Scientist: What is the target, and where does the binder sit?

Colleague: It is a YCII-related domain-containing protein from Helotiales, possibly just one domain of it. A nanobody covers a site made of helices, strands and loops. All structures and binding outcomes here come from computation, not measurement.

Scientist: The target sequence is: MAEQDASPLRKFESSKMQLEWIVLVEDFPGKELERLDVRHKHVEHVEPRLDPETGVYKMGGIFLHEAPKEGEAMKIRDVASVIKANSAEEALEEVKLDPYYTHGIWDPSTIKIFPFICAVRNPGGYHVRKP

The starting nanobody, numbered sequentially rather than by an antibody scheme, is: QVQLVESGGGSVQAGGSLRLSCAASGYTSSIFVMAWFRQAPGKGDERVAVIDTDTGITNYADSVKGRFTISQDNAKNTVYLQMNSLKPEDTALYYCASVSVGGTGPVTPNWGQGTQVTVSS

Predicted structure:
């Protein structure tokens, strides 16, 4: 029956789910050393944004060109994050506050932002922010 | 949706100059970056120059630094690529891209059709 087949995700209900945005961005070519110089500012910026209750960063990671091999350097393609925000504009403003953006590490012409509803999120383990 | 139209391509001898234009139309008040890319025959795309249209901050590929300059007009709906000291290696289809942020939809790059630049030795 059609009404009984309706997915619970067909209708947005803010009491049951939250709007998030997947953000992808690449570095400018040749910024590896400058990225290392800026890293401490980036970490300080992101740390308070990881708070489970108040932080807007719900996931952070990297895309790779290929699956990594043990002991070898990862071939990083993109930085990826999931940001809680009410609009793409709000998500973009978080990106623009990041020291990697303000110091010219991230190439803004590569930014992609997609609306996202997380259906499953397991509690963090290895990758959850340390107390 | 933003539409991008490139112009100013053509043929020039090595050492010459060309100025490319990229005109944005449609709802352009949400554009925050514009960029020039190029694709040479048989090669992948190369990001040539980028401008943050709000701040004016620019970035260039190493292959063109000191020879190419990206700029924008006062209305910030047209960007230019001034190409000096052209080399045969600069022969490519040059196209622009923009990134804009809008209400409810995804943010992804928007692409122009391109303008051909041919540099003869």
């Amino acid at each position: 029956m059609a009404e009984q087949d309706a997915s619970p995700l067909r209708k947005f209900e803010s009491s049951k789910m939250q709007l998030e945005w997947i953000v992808l961005v690449e570095d400018f070519p040749g910024k590896e050393l400058e990225r290392l110089d800026v890293r401490h500012k980036h970490v300080e910026h992101v740390e308070p944004r990881l708070d489970p209750e108040t932080g807007v960063y719900k996931m952070g990671g990297i895309f790779l060109h290929e699956a990594p091999k043990e002991g070898e350097a990862m071939k990083i393609r993109d930085v990826a994050s999931v940001i809680k925000a009410n609009s793409a504009e709000e998500a973009l403003e978080e990106v623009k506050l990041d020291p990697y953006y303000t110091h010219g590490i991230w190439d803004p012409s590569t930014i992609k932002i997609f609306p996202f509803i997380c259906a499953v999120r397991n509690p963090g383990g290895y990758h959850v922010r340390k107390p | 949706q933003v539409q991008l139209v490139e112009s100013g391509g053509g043929s020039v001898q090595a050492g010459g100059s060309l100025r490319l234009s990229c005109a944005a139309s449609g709802y352009t008040s949400s554009i925050f970056v514009m960029a020039w890319f190029r694709q040479a025959p048989g090669k992948g795309d190369e990001r040539v120059a980028v401008i943050d249209t709000d701040t004016g901050i620019t970035n260039y590929a190493d292959s063109v630094k000191g020879r190419f300059t990206i700029s924008q007009d006062n209305a910030k709906n047209t960007v230019y690529l001034q190409m000096n000291s052209l080399k045969p290696e600069d022969t490519a289809l040059y196209y622009c891209a923009s990134v804009s942020v809008g209400g409810t939809g995804p943010v992804t790059p928007n692409w122009g059709q391109g303008t051909q630049v041919t540099v003869s030795s």

In its CDR1, V33 rests against target P108 and S109. What does V33->A do?

Colleague: Predicted affinity rises. Alanine keeps only the P108 contact, which suggests a tight spot suited to a small side chain. This mutant becomes the current lead.

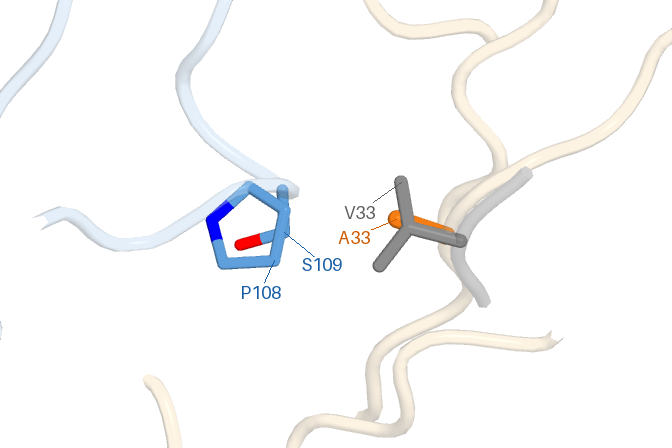
V33->A beside target P108 and S109, with the old side chain gray, the new one orange and target residues blue. Only one of the repeated predictions is pictured each time, with dashes for its possible hydrogen bonds; the text counts only contacts that most of the models share.

Scientist: F32 touches target L92, K96 and I111, and CDR3's P109 touches target K112. How about F32->L with P109->Y?

Colleague: The pair is computed to be unfavorable. Leucine trades target K96 for P108, while tyrosine hydrogen-bonds to target S109's backbone. Binder V50 loses some packing, so the interface may shift, but either change could be responsible.

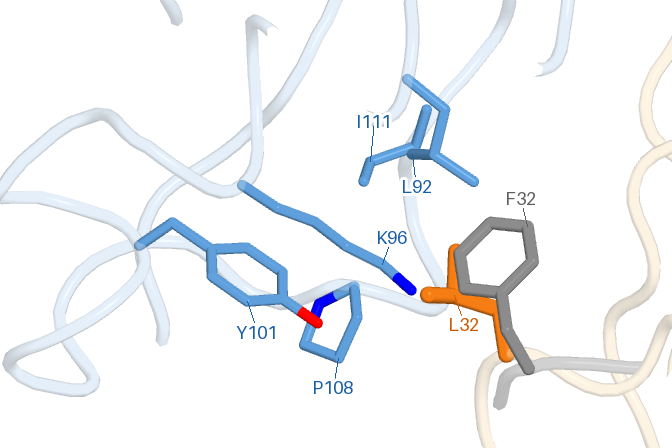
F32->L with target L92, K96, Y101, P108 and I111.

Scientist: CDR2's N59 lies against target F28, and CDR3's P106 against target F114. And N59->D with P106->S?

Colleague: Predicted affinity falls sharply. Both contacts survive, but binder V101 loses target A88 and L92. Removing proline may loosen CDR3, or a charge may sit poorly beside the aromatic F28.

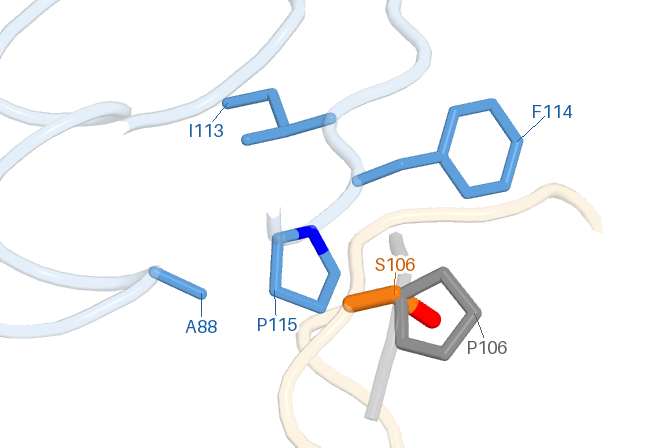
P106->S with target A88, I113, F114 and P115.

Scientist: In CDR3, V99 touches target S109, and G105 has no steady partner. What about V99->I with G105->D?

Colleague: That is expected to be a weaker binder. Isoleucine keeps the same contact and aspartate only grazes target A88. Binder N59 gains hydrogen bonds, but binder K65 nears target K31, and those positive charges may repel.

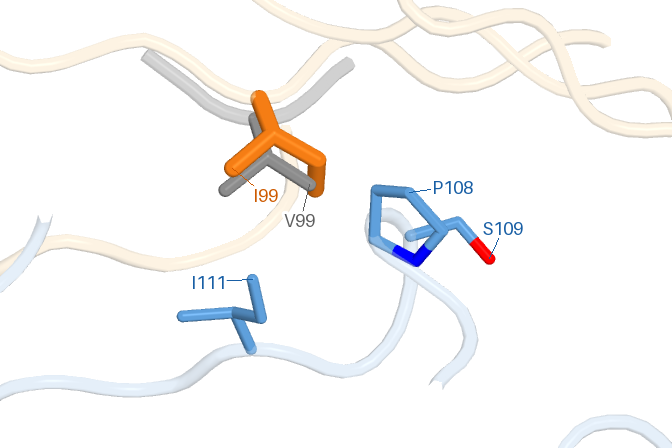
V99->I near target P108, S109 and I111.

Scientist: CDR3's G102 and G103 just brush target E89. Suppose we take G102->I and G103->T?

Colleague: Predicted affinity decreases, although T103 forms a backbone hydrogen bond with target A88. I102 hardly reaches that residue. Branched side chains may restrict a turn that glycine accommodates easily.

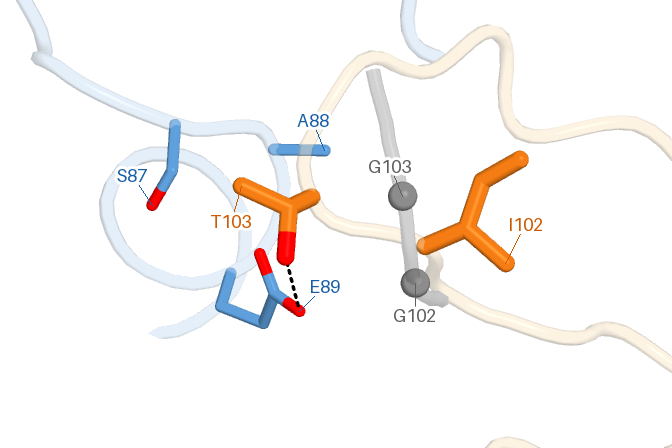
G102->I and G103->T near target S87, A88 and E89.

Scientist: Back to F32, against target L92, K96 and I111. What does F32->V do alone?

Colleague: It is predicted to be strongly deleterious, and no reliable bound arrangement emerges. Valine is probably too short to span that largely hydrophobic patch.

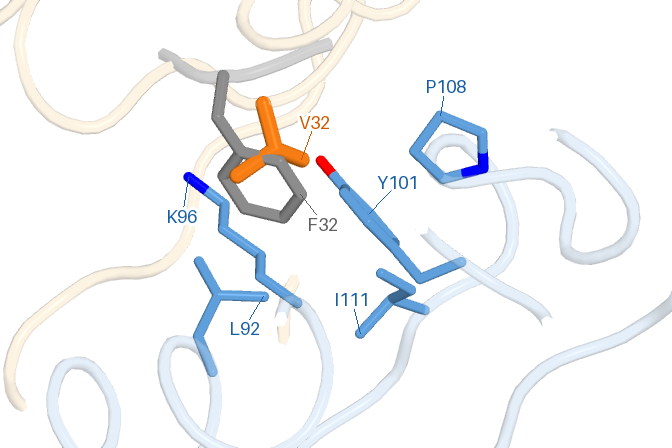
F32->V with target L92, K96, Y101, P108 and I111.

Scientist: In CDR3, V101 meets target A88, E89 and L92, and T108 meets target F114. How do V101->A and T108->H fare?

Colleague: Together they are predicted to be neutral. Alanine keeps only E89, histidine still touches F114, and binder G103 gains a backbone hydrogen bond with A88. Gains may offset losses. The current lead stays.

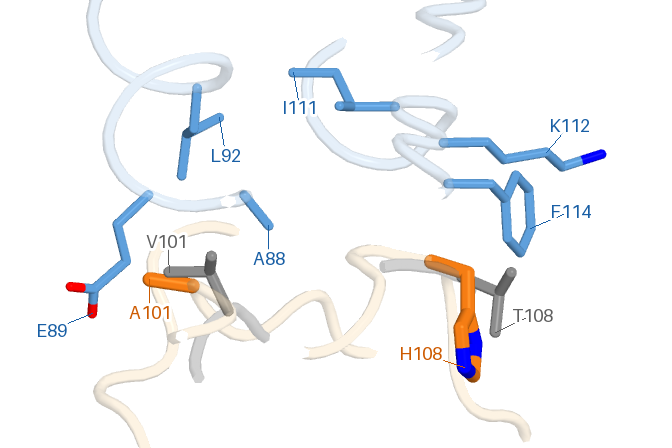
V101->A and T108->H with target A88, E89, L92, I111, K112 and F114.

Scientist: And V101->I, starting from those same three contacts?

Colleague: Predicted affinity falls. Isoleucine touches the same residues, so the contacts offer no explanation, though its extra bulk may crowd the helix.

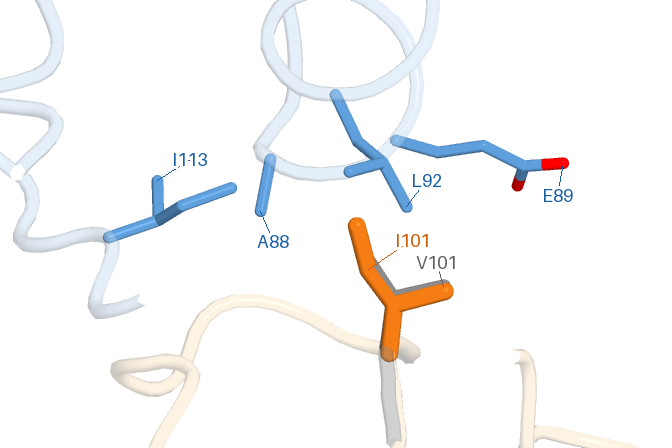
V101->I with target A88, E89, L92 and I113.

Scientist: A33 touches target P108, and P109 touches target K112. What about A33->V with P109->V?

Colleague: This is expected to be a much weaker binder. V33 regains target S109, but V109 has no steady partner, and binder V107 loses its backbone hydrogen bond to target I113. Undoing the earlier gain and disturbing CDR3 probably both contribute.

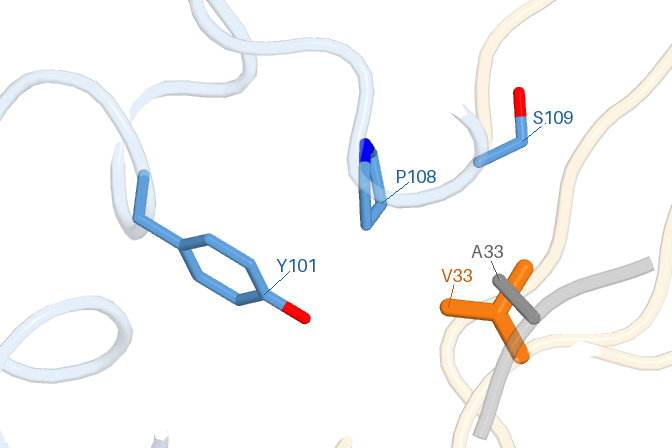
A33->V near target Y101, P108 and S109.

Scientist: V107 both touches and hydrogen-bonds to target I113, while V101 sits on the helix around target E89. What of V101->T with V107->L?

Colleague: The combination is computed to be highly unfavorable. Leucine keeps its contacts and adds target L92 and I111, while threonine retains only E89. Since alanine at 101 loses the same contacts in a neutral mutant, crowding by leucine or threonine's polarity seems the likelier cause.

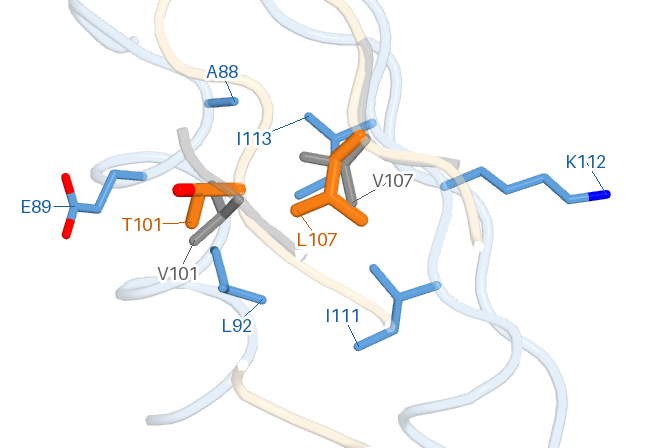
V101->T and V107->L with target A88, E89, L92, I111, K112 and I113.

Scientist: CDR2's I57 has no steady target contact, and CDR3's T104 skims target W21 and P115. What happens with I57->A and T104->N?

Colleague: Predicted affinity increases, and this becomes the current lead. Alanine still has no steady partner and asparagine skims the same residues, so the contacts do not explain the gain.

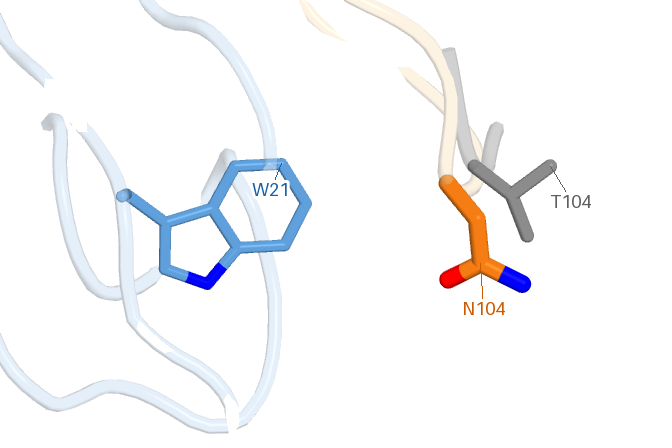
T104->N beside target W21.

Scientist: With P109 against target K112, what does P109->I do by itself?

Colleague: Predicted affinity falls steeply. Isoleucine only grazes target S109, binder T108 loses target F114, and binder F32 loses target K96. Branching next to the backbone may distort this end of CDR3.

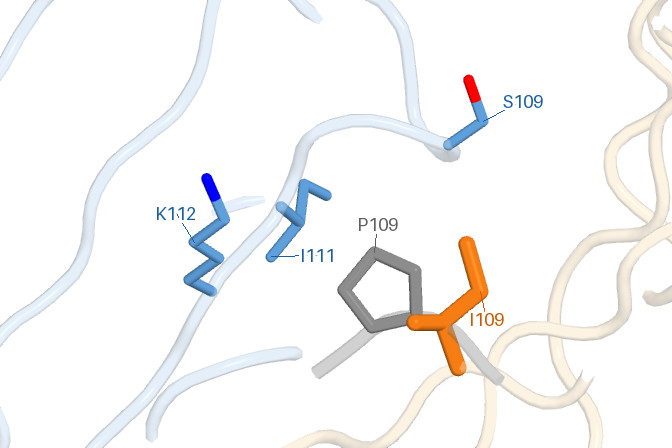
P109->I with target S109, I111 and K112.

Scientist: CDR2's D52 hydrogen-bonds to target Y101. How about D52->E?

Colleague: It is predicted to be markedly deleterious. Glutamate keeps the bond and adds packing on Y101, but binder F32 loses target K96. With the charge unchanged, the extra length probably fits poorly.

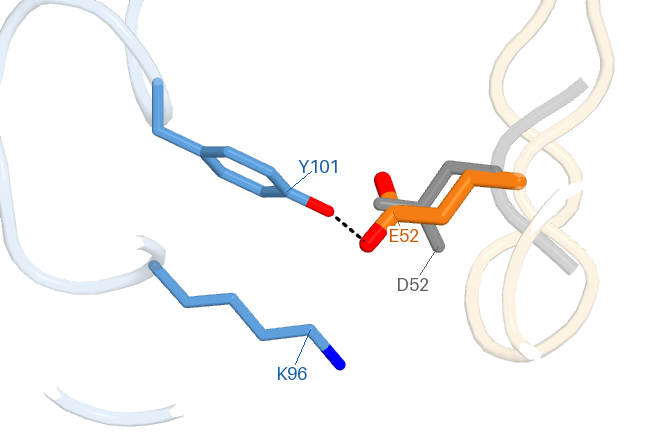
D52->E with target K96 and Y101.

Scientist: A33 lies on target P108, and V107 pairs with target I113. And A33->M with V107->M?

Colleague: Predicted affinity decreases greatly, and the complex cannot be modelled with confidence. Either long side chain could overfill its space.

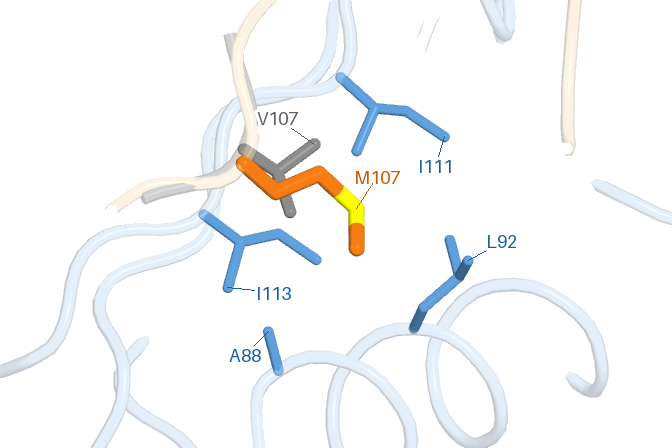
V107->M with target A88, L92, I111 and I113.

Scientist: N59 touches target F28, and P109 touches target K112. What about N59->I with P109->L?

Colleague: That mutant is computed to be unfavorable. Isoleucine touches target F28 and G104, while leucine scarcely reaches target S109. Binder D52 gains a salt bridge with target K96, but binder T108 loses target F114 and binder K65 approaches target K31, which may outweigh it.

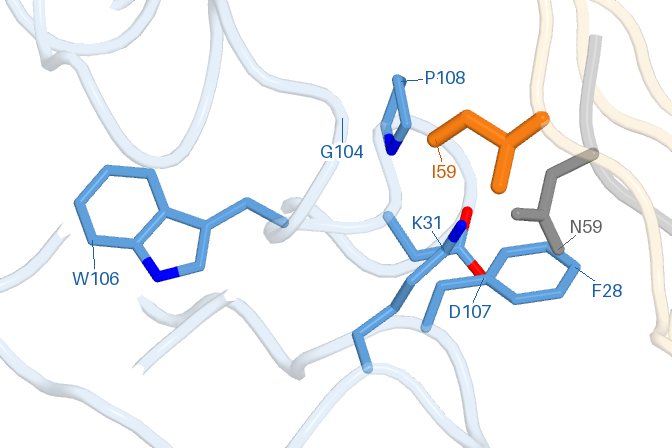
N59->I with target F28, K31, G104, W106, D107 and P108.

Scientist: V99 rests on target S109, and P109 on target K112. How does V99->N with P109->L turn out?

Colleague: It is predicted to be beneficial and becomes the current lead. Asparagine hydrogen-bonds to the backbone of target P108 and I111, and leucine settles against target S109. The amide plausibly satisfies backbone groups that valine cannot, though neither change appears alone.

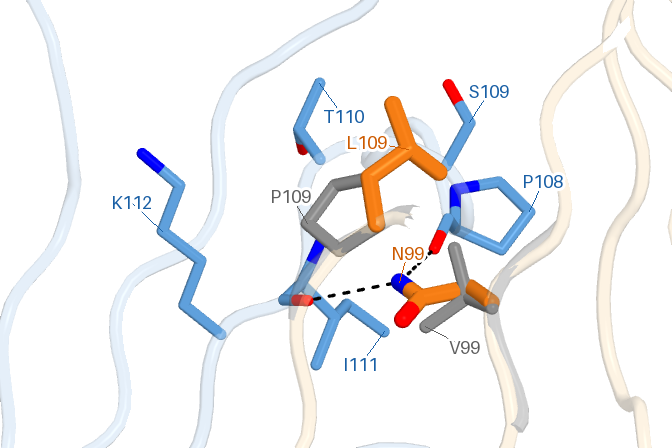
V99->N and P109->L with target P108, S109, T110, I111 and K112.

Scientist: From those hydrogen bonds and that S109 contact, what do N99->L and L109->I do?

Colleague: We get what is expected to be a far weaker binder. L99 touches target S109 but cannot make the amide's bonds, and I109 has no steady partner. Binder F32 and A33 both lose target P108. Lost polar anchoring and branching at 109 probably both hurt.

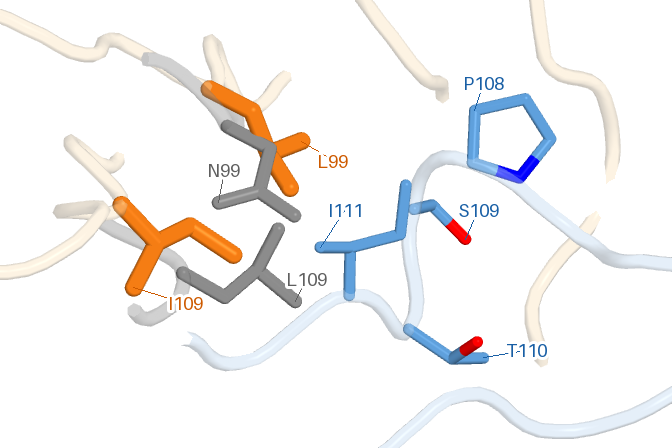
N99->L and L109->I with target P108, S109, T110 and I111.

Scientist: Which design is best overall?

Colleague: The one carrying V33->A, I57->A, V99->N, T104->N and P109->L. Its modelled interface is confident, and its predicted affinity is far above the start's. Its sequence is: QVQLVESGGGSVQAGGSLRLSCAASGYTSSIFAMAWFRQAPGKGDERVAVIDTDTGATNYADSVKGRFTISQDNAKNTVYLQMNSLKPEDTALYYCASNSVGGNGPVTLNWGQGTQVTVSS

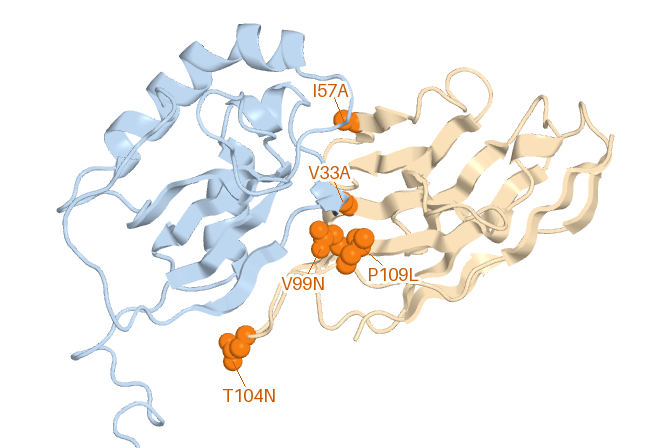
The final complex, with the target pale blue, the binder pale orange and side chains that differ from the start as orange spheres.

Scientist: So what does this target want from a binder?

Colleague: The predictions favor a large aromatic at binder 32 over target L92 and I111, and a small residue at 33 against target P108. They favor the short acid D52 at target Y101, and N99, alongside L109, bonding to the target's backbone. Modest side chains suit 101 on the helix and, apparently, 107, whose backbone pairs with target I113.

The best design also keeps binder R47 and D54 in salt bridges with target D107 and K96, V50 and N59 on target F28, and P106 and T108 on target F114, though none is varied alone.

The predictions argue against shrinking 32, lengthening 52, adding bulk at 33, 101 or 107, placing isoleucine or valine at 109, and replacing the CDR3 glycines with larger residues, although several of those warnings rest on paired changes.